Predicted effects of sequence substitutions in a three-helix minibinder against glucosidase 2 subunit beta-like

The target was glucosidase 2 subunit beta-like from Percomorphaceae, possibly a single domain of it. The binder was a 94-residue minibinder.

Target sequence: MEISDLQKKLEIDYGTDWEYLFLNGQCYKLKVYEYMYTLCPFNTVSQKSTEGTEVSLGLWGMWAGPAKNRYSQMVYENGEPCWQGGSRTTSVTLTCGTETGLRSVKEPSKCQYIMDFETPVACQPVLKQRGVHSEL

Starting binder sequence: SSLEELRKAANVLYEFGRSMLYAMIRRGSGNARRARALLEKIEEERLQVQAIIEEDDDDDDDDVIEEVRELVRAMREILIEMLQEGASDDDDDQ

A model of the two together, with the target as the first chain:
Amino acid sequence: MEISDLQKKLEIDYGTDWEYLFLNGQCYKLKVYEYMYTLCPFNTVSQKSTEGTEVSLGLWGMWAGPAKNRYSQMVYENGEPCWQGGSRTTSVTLTCGTETGLRSVKEPSKCQYIMDFETPVACQPVLKQRGVHSEL
Amino acid sequence: SSLEELRKAANVLYEFGRSMLYAMIRRGSGNARRARALLEKIEEERLQVQAIIEEDDDDDDDDVIEEVRELVRAMREILIEMLQEGASDDDDDQ
Repeated sequence: MEISDLQKKLEIDYGTDWEYLFLNGQCYKLKVYEYMYTLCPFNTVSQKSTEGTEVSLGLWGMWAGPAKNRYSQMVYENGEPCWQGGSRTTSVTLTCGTETGLRSVKEPSKCQYIMDFETPVACQPVLKQRGVHSEL
Repeated sequence: SSLEELRKAANVLYEFGRSMLYAMIRRGSGNARRARALLEKIEEERLQVQAIIEEDDDDDDDDVIEEVRELVRAMREILIEMLQEGASDDDDDQ
């Protein structure tokens, strides 16, 4: 690993207190029907068929949550080209959970994937943060 | 728990430091001695994080969590210093 590669990894936004740094170097898998989905946070998202064909669903792009909860959503972009044009992308929603892991994967629009990812780090203390959400 | 995630973060920071030192040694960097000293400091902080977590304090003690968070922050600052030593050397040859 080159020094420049290490510099790029250290420039990633791991959270205000670097609370998401522990995800680095981890990969989380979920089998949905005949596909195995792999999310490697801050790196790549991929889909592997039972036949062994592996397709990139995106490379780390950015945090994309709303201003009051920016670390609630990751976007991965520039995956394998989609037949209709453009490239595959994945949006990952981070929610509070007791253990860190990938909980669901869906493709609501062609070549656009969404994932639900749970982790204790996404659990907000009552005094630390207020979401701009009236309901729930 | 937050302590467990902080423990994992300390381990990641230590592994980044090890990778950086190894890369500098492989290149024959003149800064490797200083980088080794910085990595030793990171290791000391990581061991202190582990010791605090292994004490009989509960996972939900906010004072303990903040103490560990400050240690992880200190490790981060040392790692950034190591990066500056390595980046300077990397520009000379590449």

Every structure and every binding outcome reported here was computed from modeled complexes; nothing was measured.

The target site was largely nonpolar. Helical residues I3, L6, L10, L21, F22, P120 and V121 supplied most of its greasy surface, with Q7 and K9 among them. The loop residues T16, D17, W18 and E19 added an aromatic ring and two acids, and M1, E2 and T100 lay nearby. In the starting model, binder helix 1 covered much of this surface: E5 and K8 lay against target F22, A9, V12 and L13 against L21, F16 against L10, and M20 against L6. Binder helix 3 supplied R69 beside target D17, R76 beside W18, and L79 and L83 around L10. Each variant below was compared with the running best, which changed only where stated.

The first substitution was R to E at position 26, in binder helix 1, where R26 made only slight contact with target M1 and E2. Relative to the running best, the predicted affinity of this binder for the target was raised. E26 made no steady contact with the target, and binder L83 lost its contact with L10, so the contacts do not explain the gain. R26E was carried forward.

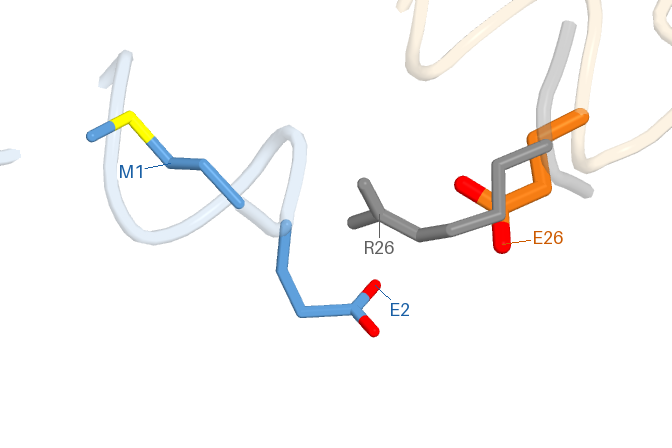
Modeled close-up of R26E near target residues M1 and E2, with the old side chain in gray, the new one in orange and the target in blue. The close-ups each come from a single predicted structure, whose polar contacts are dashed; a bond that most other predictions lack is treated as absent in the text.

The next substitution was E to I at position 5, in helix 1. E5 lay against target F22 and V121 and hydrogen-bonded to T100. Built from the running best, this variant was predicted to be the stronger binder. I5 kept F22 and V121 and added P120, while L83 regained L10 and A9 lost L21. A nonpolar side chain probably suits this greasy patch better than a charged one. E5I was carried forward.

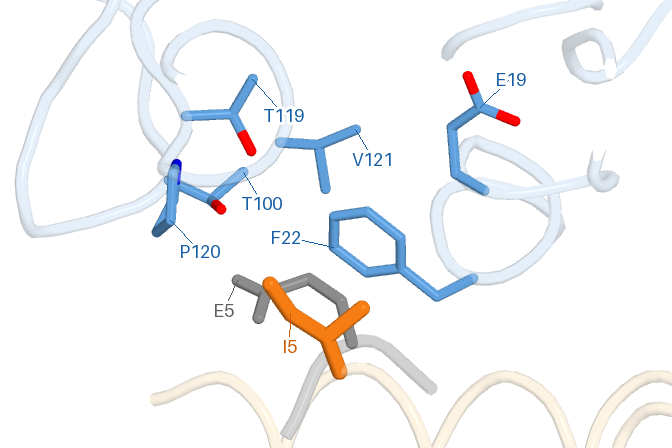
Modeled close-up of E5I with target residues E19, F22, T100, T119, P120 and V121.

R to M at position 27 altered a helix 1 residue that lay against target I3. The short version: likely no change in binding. M27 touched I3 only lightly, so exchanging a charged side chain for a nonpolar one brought no firmer contact there. The running best was retained.

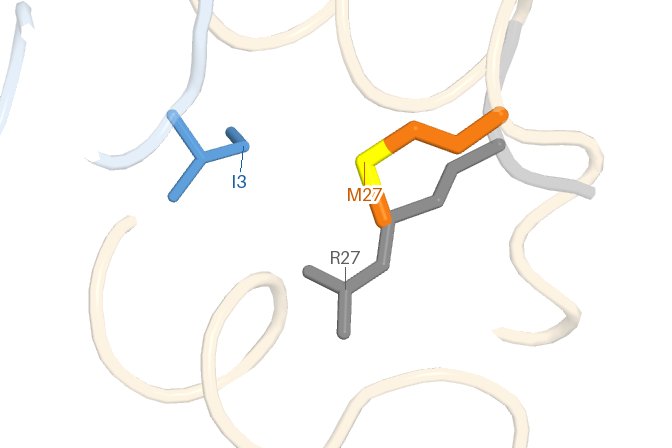
Modeled close-up of R27M beside target residue I3.

F to Q at position 16 replaced an aromatic residue of helix 1 that rested on target K9 and L10. There was reason to expect much weaker binding to the target. The model gave no reliable placement for the variant, so its contacts could not be read. A polar amide is probably a poor substitute for a large nonpolar ring here. The substitution was dropped.

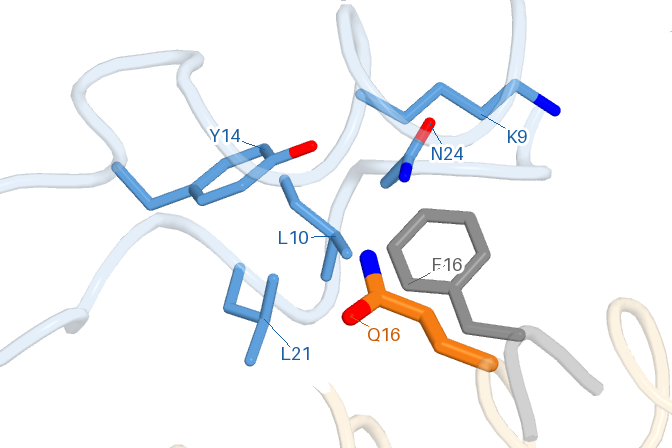
Modeled close-up of F16Q with target residues K9, L10, Y14, L21 and N24.

A four-part variant combined I to Q at position 5, F to Y at position 16, R to K at position 73 and R to E at position 76. I5 had covered target F22, P120 and V121, F16 had covered K9 and L10, and R76 had lain against W18; R73 had no steady contact. Incorporating the set was predicted to reduce affinity sharply. No dependable pose emerged. Added polarity at positions 5 and 16 may have contributed, but the four effects cannot be separated. None was kept.

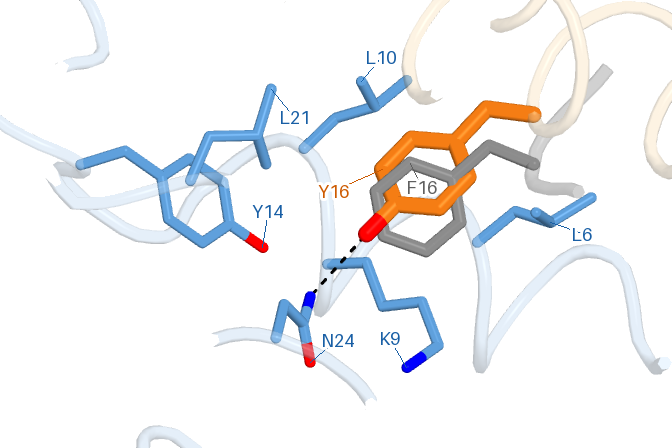
Modeled close-up of F16Y with target residues L6, K9, L10, Y14, L21 and N24.

Another combination comprised L to A at position 13, M to K at position 20, R to M at position 69 and R to H at position 76. L13 had touched target W18 and L21, M20 had touched L6, and R76 had touched W18, while R69 had no steady contact. The set was evaluated for its effect on binding to the target, and the predicted call was strongly unfavorable. Again the pose was unreliable. Losing nonpolar bulk at positions 13 and 20 is a plausible cause, though not an isolated one. The running best stood.

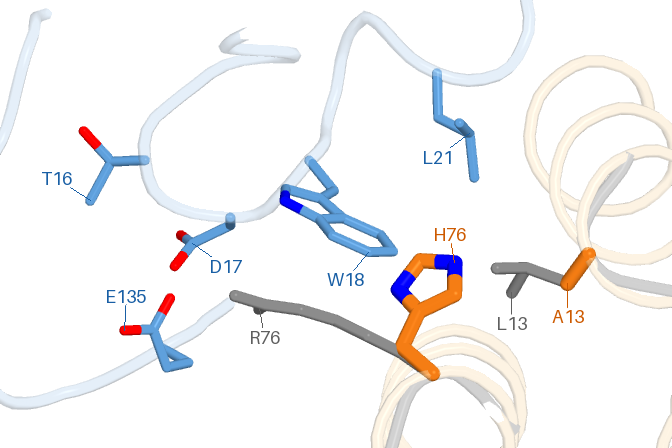
Modeled close-up of R76H and L13A, laid onto the earlier design's pose, with target residues T16, D17, W18, L21 and E135.

Next came R to Q at position 76 alone, in helix 3, where R76 lay against target W18. Relative to the running best, the predicted affinity was lowered. Q76 still met W18, but the pose shifted and binder A9 lost its contact with F22. The shift may matter more than the local contact, which survived. R76 was retained.

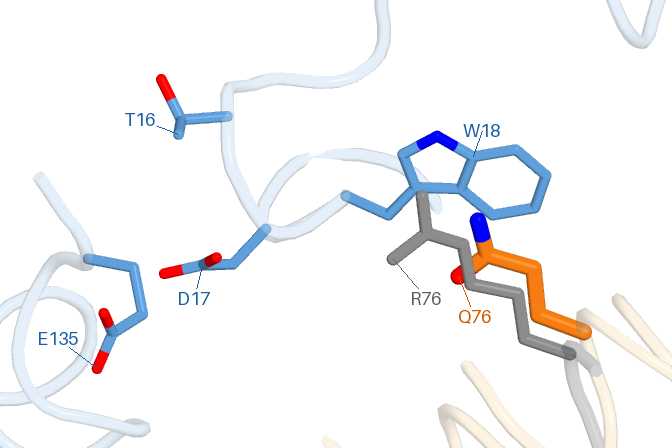
Modeled close-up of R76Q with target residues T16, D17, W18 and E135.

M to K at position 20 and R to Y at position 27 were then combined. In helix 1, M20 had rested on target L6 and R27 on I3. Built from the running best, this variant was predicted to be by far the weaker binder. No trustworthy pose was available. A charged lysine is probably ill suited to the nonpolar surface around L6, but the pair does not show which change did the harm. Neither was kept.

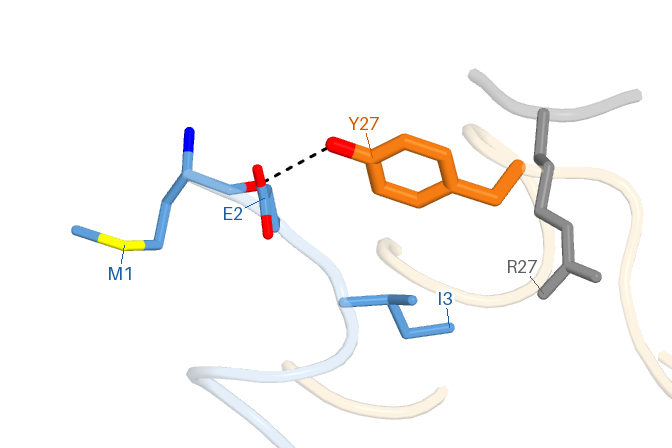
Modeled close-up of R27Y with target residues M1, E2 and I3.

A further set joined M to Q at position 20, R to I at position 69, R to S at position 76 and L to I at position 83. M20 had touched target L6, R76 had touched W18, and L83 had touched Q7 and L10; R69 lacked steady contact. The short version: likely much worse binding. The complex could not be placed with confidence, and blame cannot be assigned among the four. All were dropped.

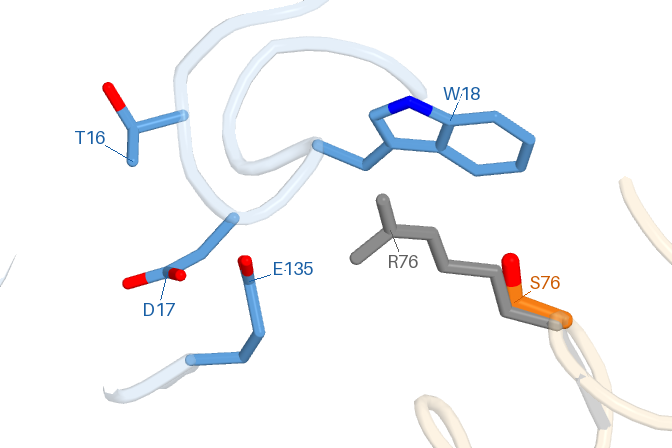
Modeled close-up of R76S, laid onto the earlier design's pose, with target residues T16, D17, W18 and E135.

I to M at position 5 replaced the isoleucine that covered target F22, P120 and V121. There was reason to expect weaker binding to the target. M5 met the same three residues, so the contacts do not account for the loss; methionine's greater flexibility is one possible factor. I5 stayed.

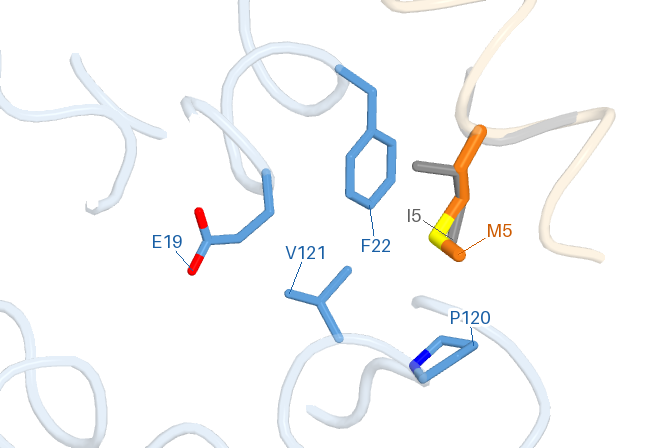
Modeled close-up of I5M with target residues E19, F22, P120 and V121.

A to N at position 9 was paired with L to I at position 13. A9 had touched target F22, and L13 had touched W18 and L21. Incorporating the pair was predicted to boost affinity. N9 kept F22 and its side chain hydrogen-bonded to that residue's backbone, while I13 held L21 but not W18. Elsewhere, F16 gained L6, M20 gained I3 and L79 gained W18. The new hydrogen bond may have helped, although the two substitutions were not separated. Both were carried forward.

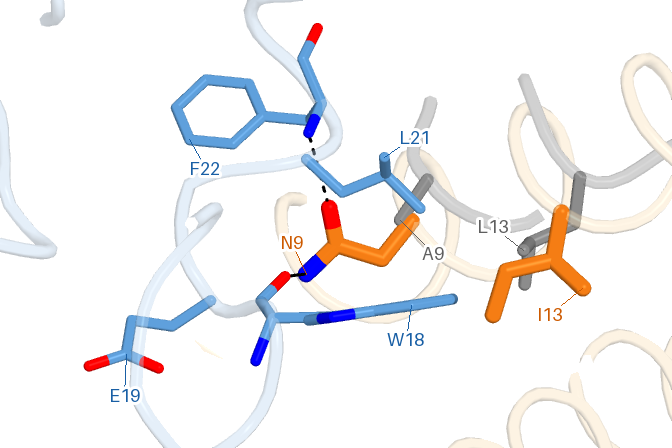
Modeled close-up of A9N and L13I with target residues W18, E19, L21 and F22.

The following variant carried F to H at position 16, R to P at position 69, A to R at position 87 and D to Q at position 90. F16 had touched target L6, K9 and L10, R69 had sat near the like-charged K128, A87 had grazed Q7, and D90 had no steady contact. The set was evaluated for its effect on binding to the target, and the predicted call was strongly unfavorable. H16 kept only L10, P69 touched nothing steadily, R87 lay against Q7, and Q90 lightly met S4 and Q7. I80 gained W18, but R76 lost its salt bridge with D17. The reduced contact at position 16 is a likely contributor, not a proven one. None was kept.

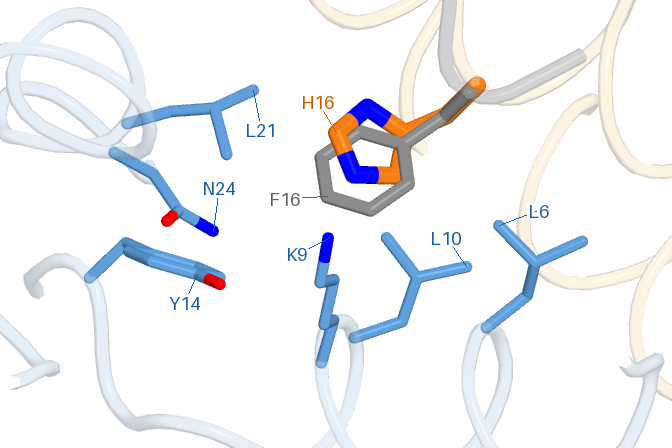
Modeled close-up of F16H with target residues L6, K9, L10, Y14, L21 and N24.

D to E at position 90 was tested alone in the loop after helix 3, where D90 had no steady target contact. Relative to the running best, the predicted affinity was neither raised nor lowered. The E90 side chain hydrogen-bonded to the backbone of target S4, but this added contact brought no predicted benefit. D90 was retained.

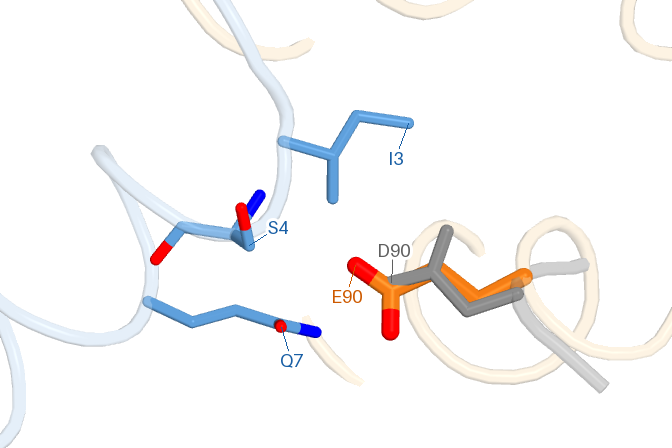
Modeled close-up of D90E with target residues I3, S4 and Q7.

Four substitutions were next made together: S to M at position 2, S to A at position 19, R to E at position 27 and R to A at position 76. S2 had no steady contact, S19 touched target L6, and R27 touched I3. R76 lay against W18, formed a salt bridge with D17 and hydrogen-bonded to the backbone of T16. Built from the running best, this variant was predicted to be the stronger binder. M2 reached V121, A19 kept L6, and E27 kept I3 while hydrogen-bonding to its backbone. A76 kept W18 but lost the polar contacts; I80 gained W18, and N9 lost its packing against F22. Added nonpolar contact at V121 may have helped, but no single change can be credited. All four were carried forward.

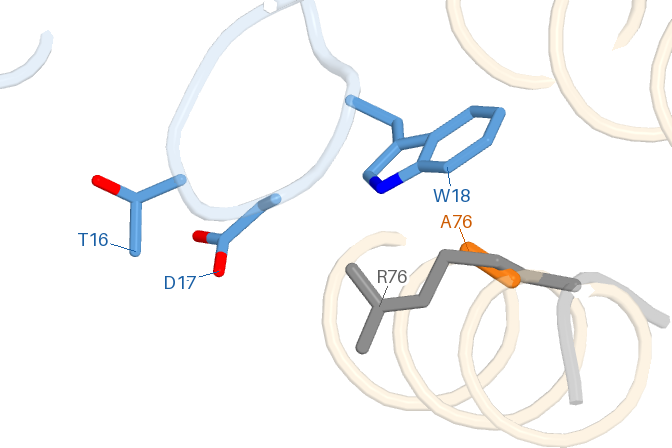
Modeled close-up of R76A with target residues T16, D17 and W18.

D to E at position 90 was then repeated in this new background, where D90 again had no steady target contact. The short version: likely no change in binding. E90 made no steady contact either, which is consistent with the neutral prediction. D90 stayed.

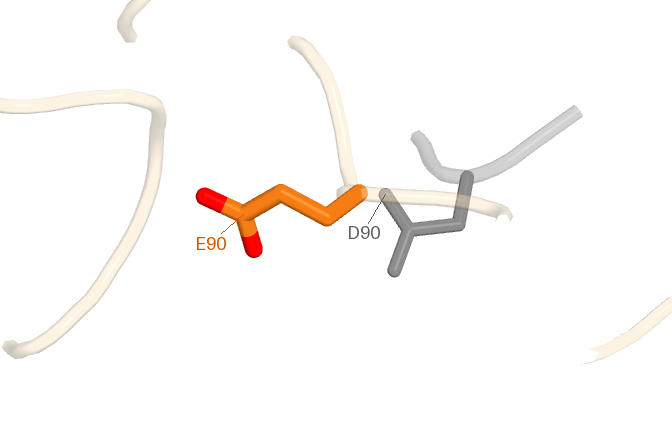
Modeled close-up of D90E, with the old binder laid onto the new pose and no target residue close enough to be drawn.

F to I at position 16 was combined with M to K at position 20. F16 had covered target L6, K9 and L10, and M20 had covered I3 and L6. There was reason to expect weaker binding to the target. I16 kept only L10, and K20 made only faint contact with I3 and L6. M24 lost I3, as did the E27 hydrogen bond. Loss of nonpolar coverage probably contributed, with the shares unresolved. Neither was kept.

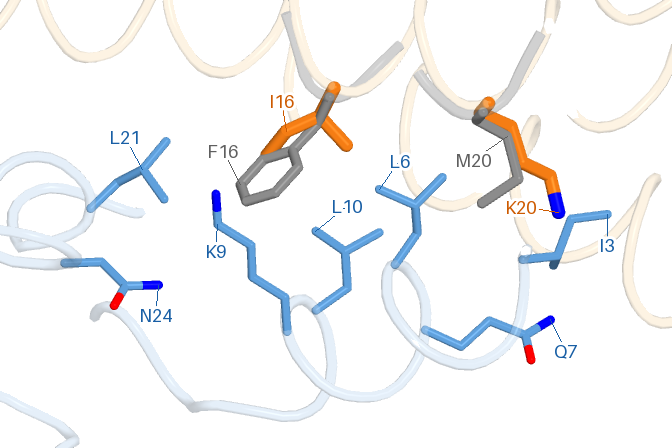
Modeled close-up of F16I and M20K with target residues I3, L6, Q7, K9, L10, L21 and N24.

V to I at position 12 altered a helix 1 residue resting on target L21. Incorporating it was predicted to boost affinity. I12 touched F22 as well as L21, and N9 gained L21. The slightly larger nonpolar side chain probably covers this greasy surface more fully. V12I was carried forward.

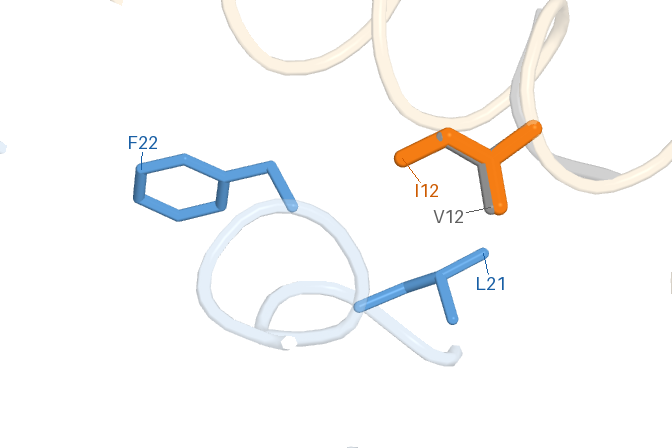
Modeled close-up of V12I with target residues L21 and F22.

L to Q at position 83 changed a helix 3 residue that lay against target Q7 and L10. It was evaluated for its effect on binding to the target, and the predicted call was neutral. Q83 kept both contacts, I13 gained W18, and E27 no longer sat near the like-charged E2. A polar side chain appears tolerable beside the mixed pair of Q7 and L10. L83 was retained.

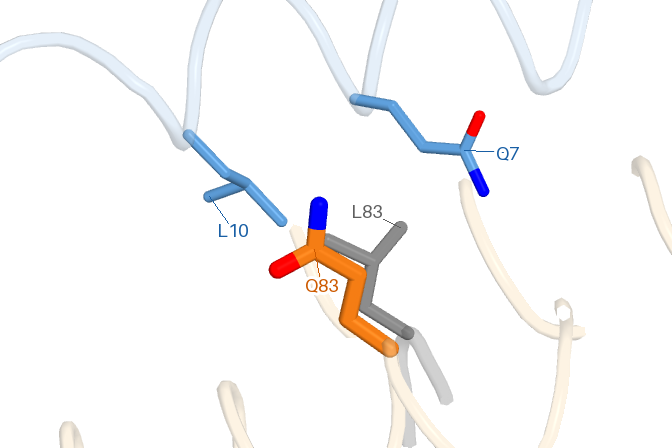
Modeled close-up of L83Q with target residues Q7 and L10.

The overall best design was therefore the V12I variant, which also carried S2M, E5I, A9N, L13I, S19A, R26E, R27E and R76A. It was predicted to bind far better than the starting design, with a confidently modeled interface.

Final binder sequence: SMLEILRKNANIIYEFGRAMLYAMIEEGSGNARRARALLEKIEEERLQVQAIIEEDDDDDDDDVIEEVRELVRAMAEILIEMLQEGASDDDDDQ

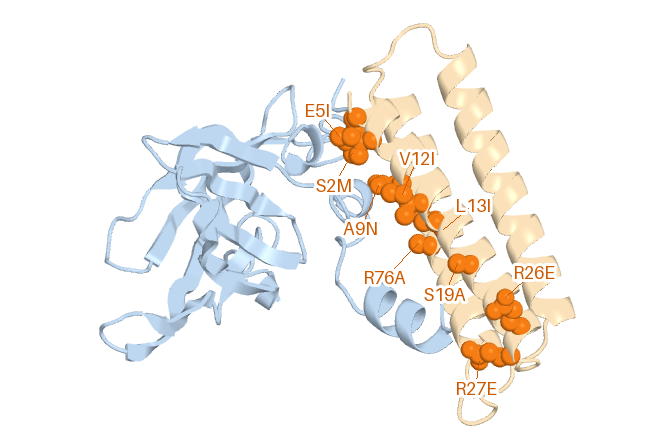
The whole modeled final complex, with the target in pale blue, the binder in pale orange and the side chains that differ from the start shown as orange spheres.

For this target, the predictions favor a binder whose first helix presents a mostly nonpolar face. Position 5 favors isoleucine over glutamate or methionine against target F22, P120 and V121. Position 12 favors isoleucine over valine against L21 and F22. Position 16 favors phenylalanine near L10: glutamine alone was strongly disfavored, and tyrosine, histidine and isoleucine appeared only in combinations that fared worse. Methionine at position 20 suits I3 and L6, and every set placing lysine or glutamine there did poorly, although none tested position 20 alone.

Polar groups have a place where they can meet the target's backbone. In the final model, N9 hydrogen-bonds to the backbone of W18, E19 and F22, although its benefit was never separated from that of L13I. On helix 3, A76, L79 and I80 surround W18, while R69 and R73 lie near the acidic D17, with R73 forming a salt bridge. Alanine at position 76 was favored only as part of a set, whereas glutamine alone was disfavored. Position 83 tolerated either leucine or glutamine, and position 90 was indifferent to D or E. The main things to avoid are polar replacements at position 16 and, more tentatively, charged or polar ones at position 20. A retained or added contact did not by itself guarantee a better prediction.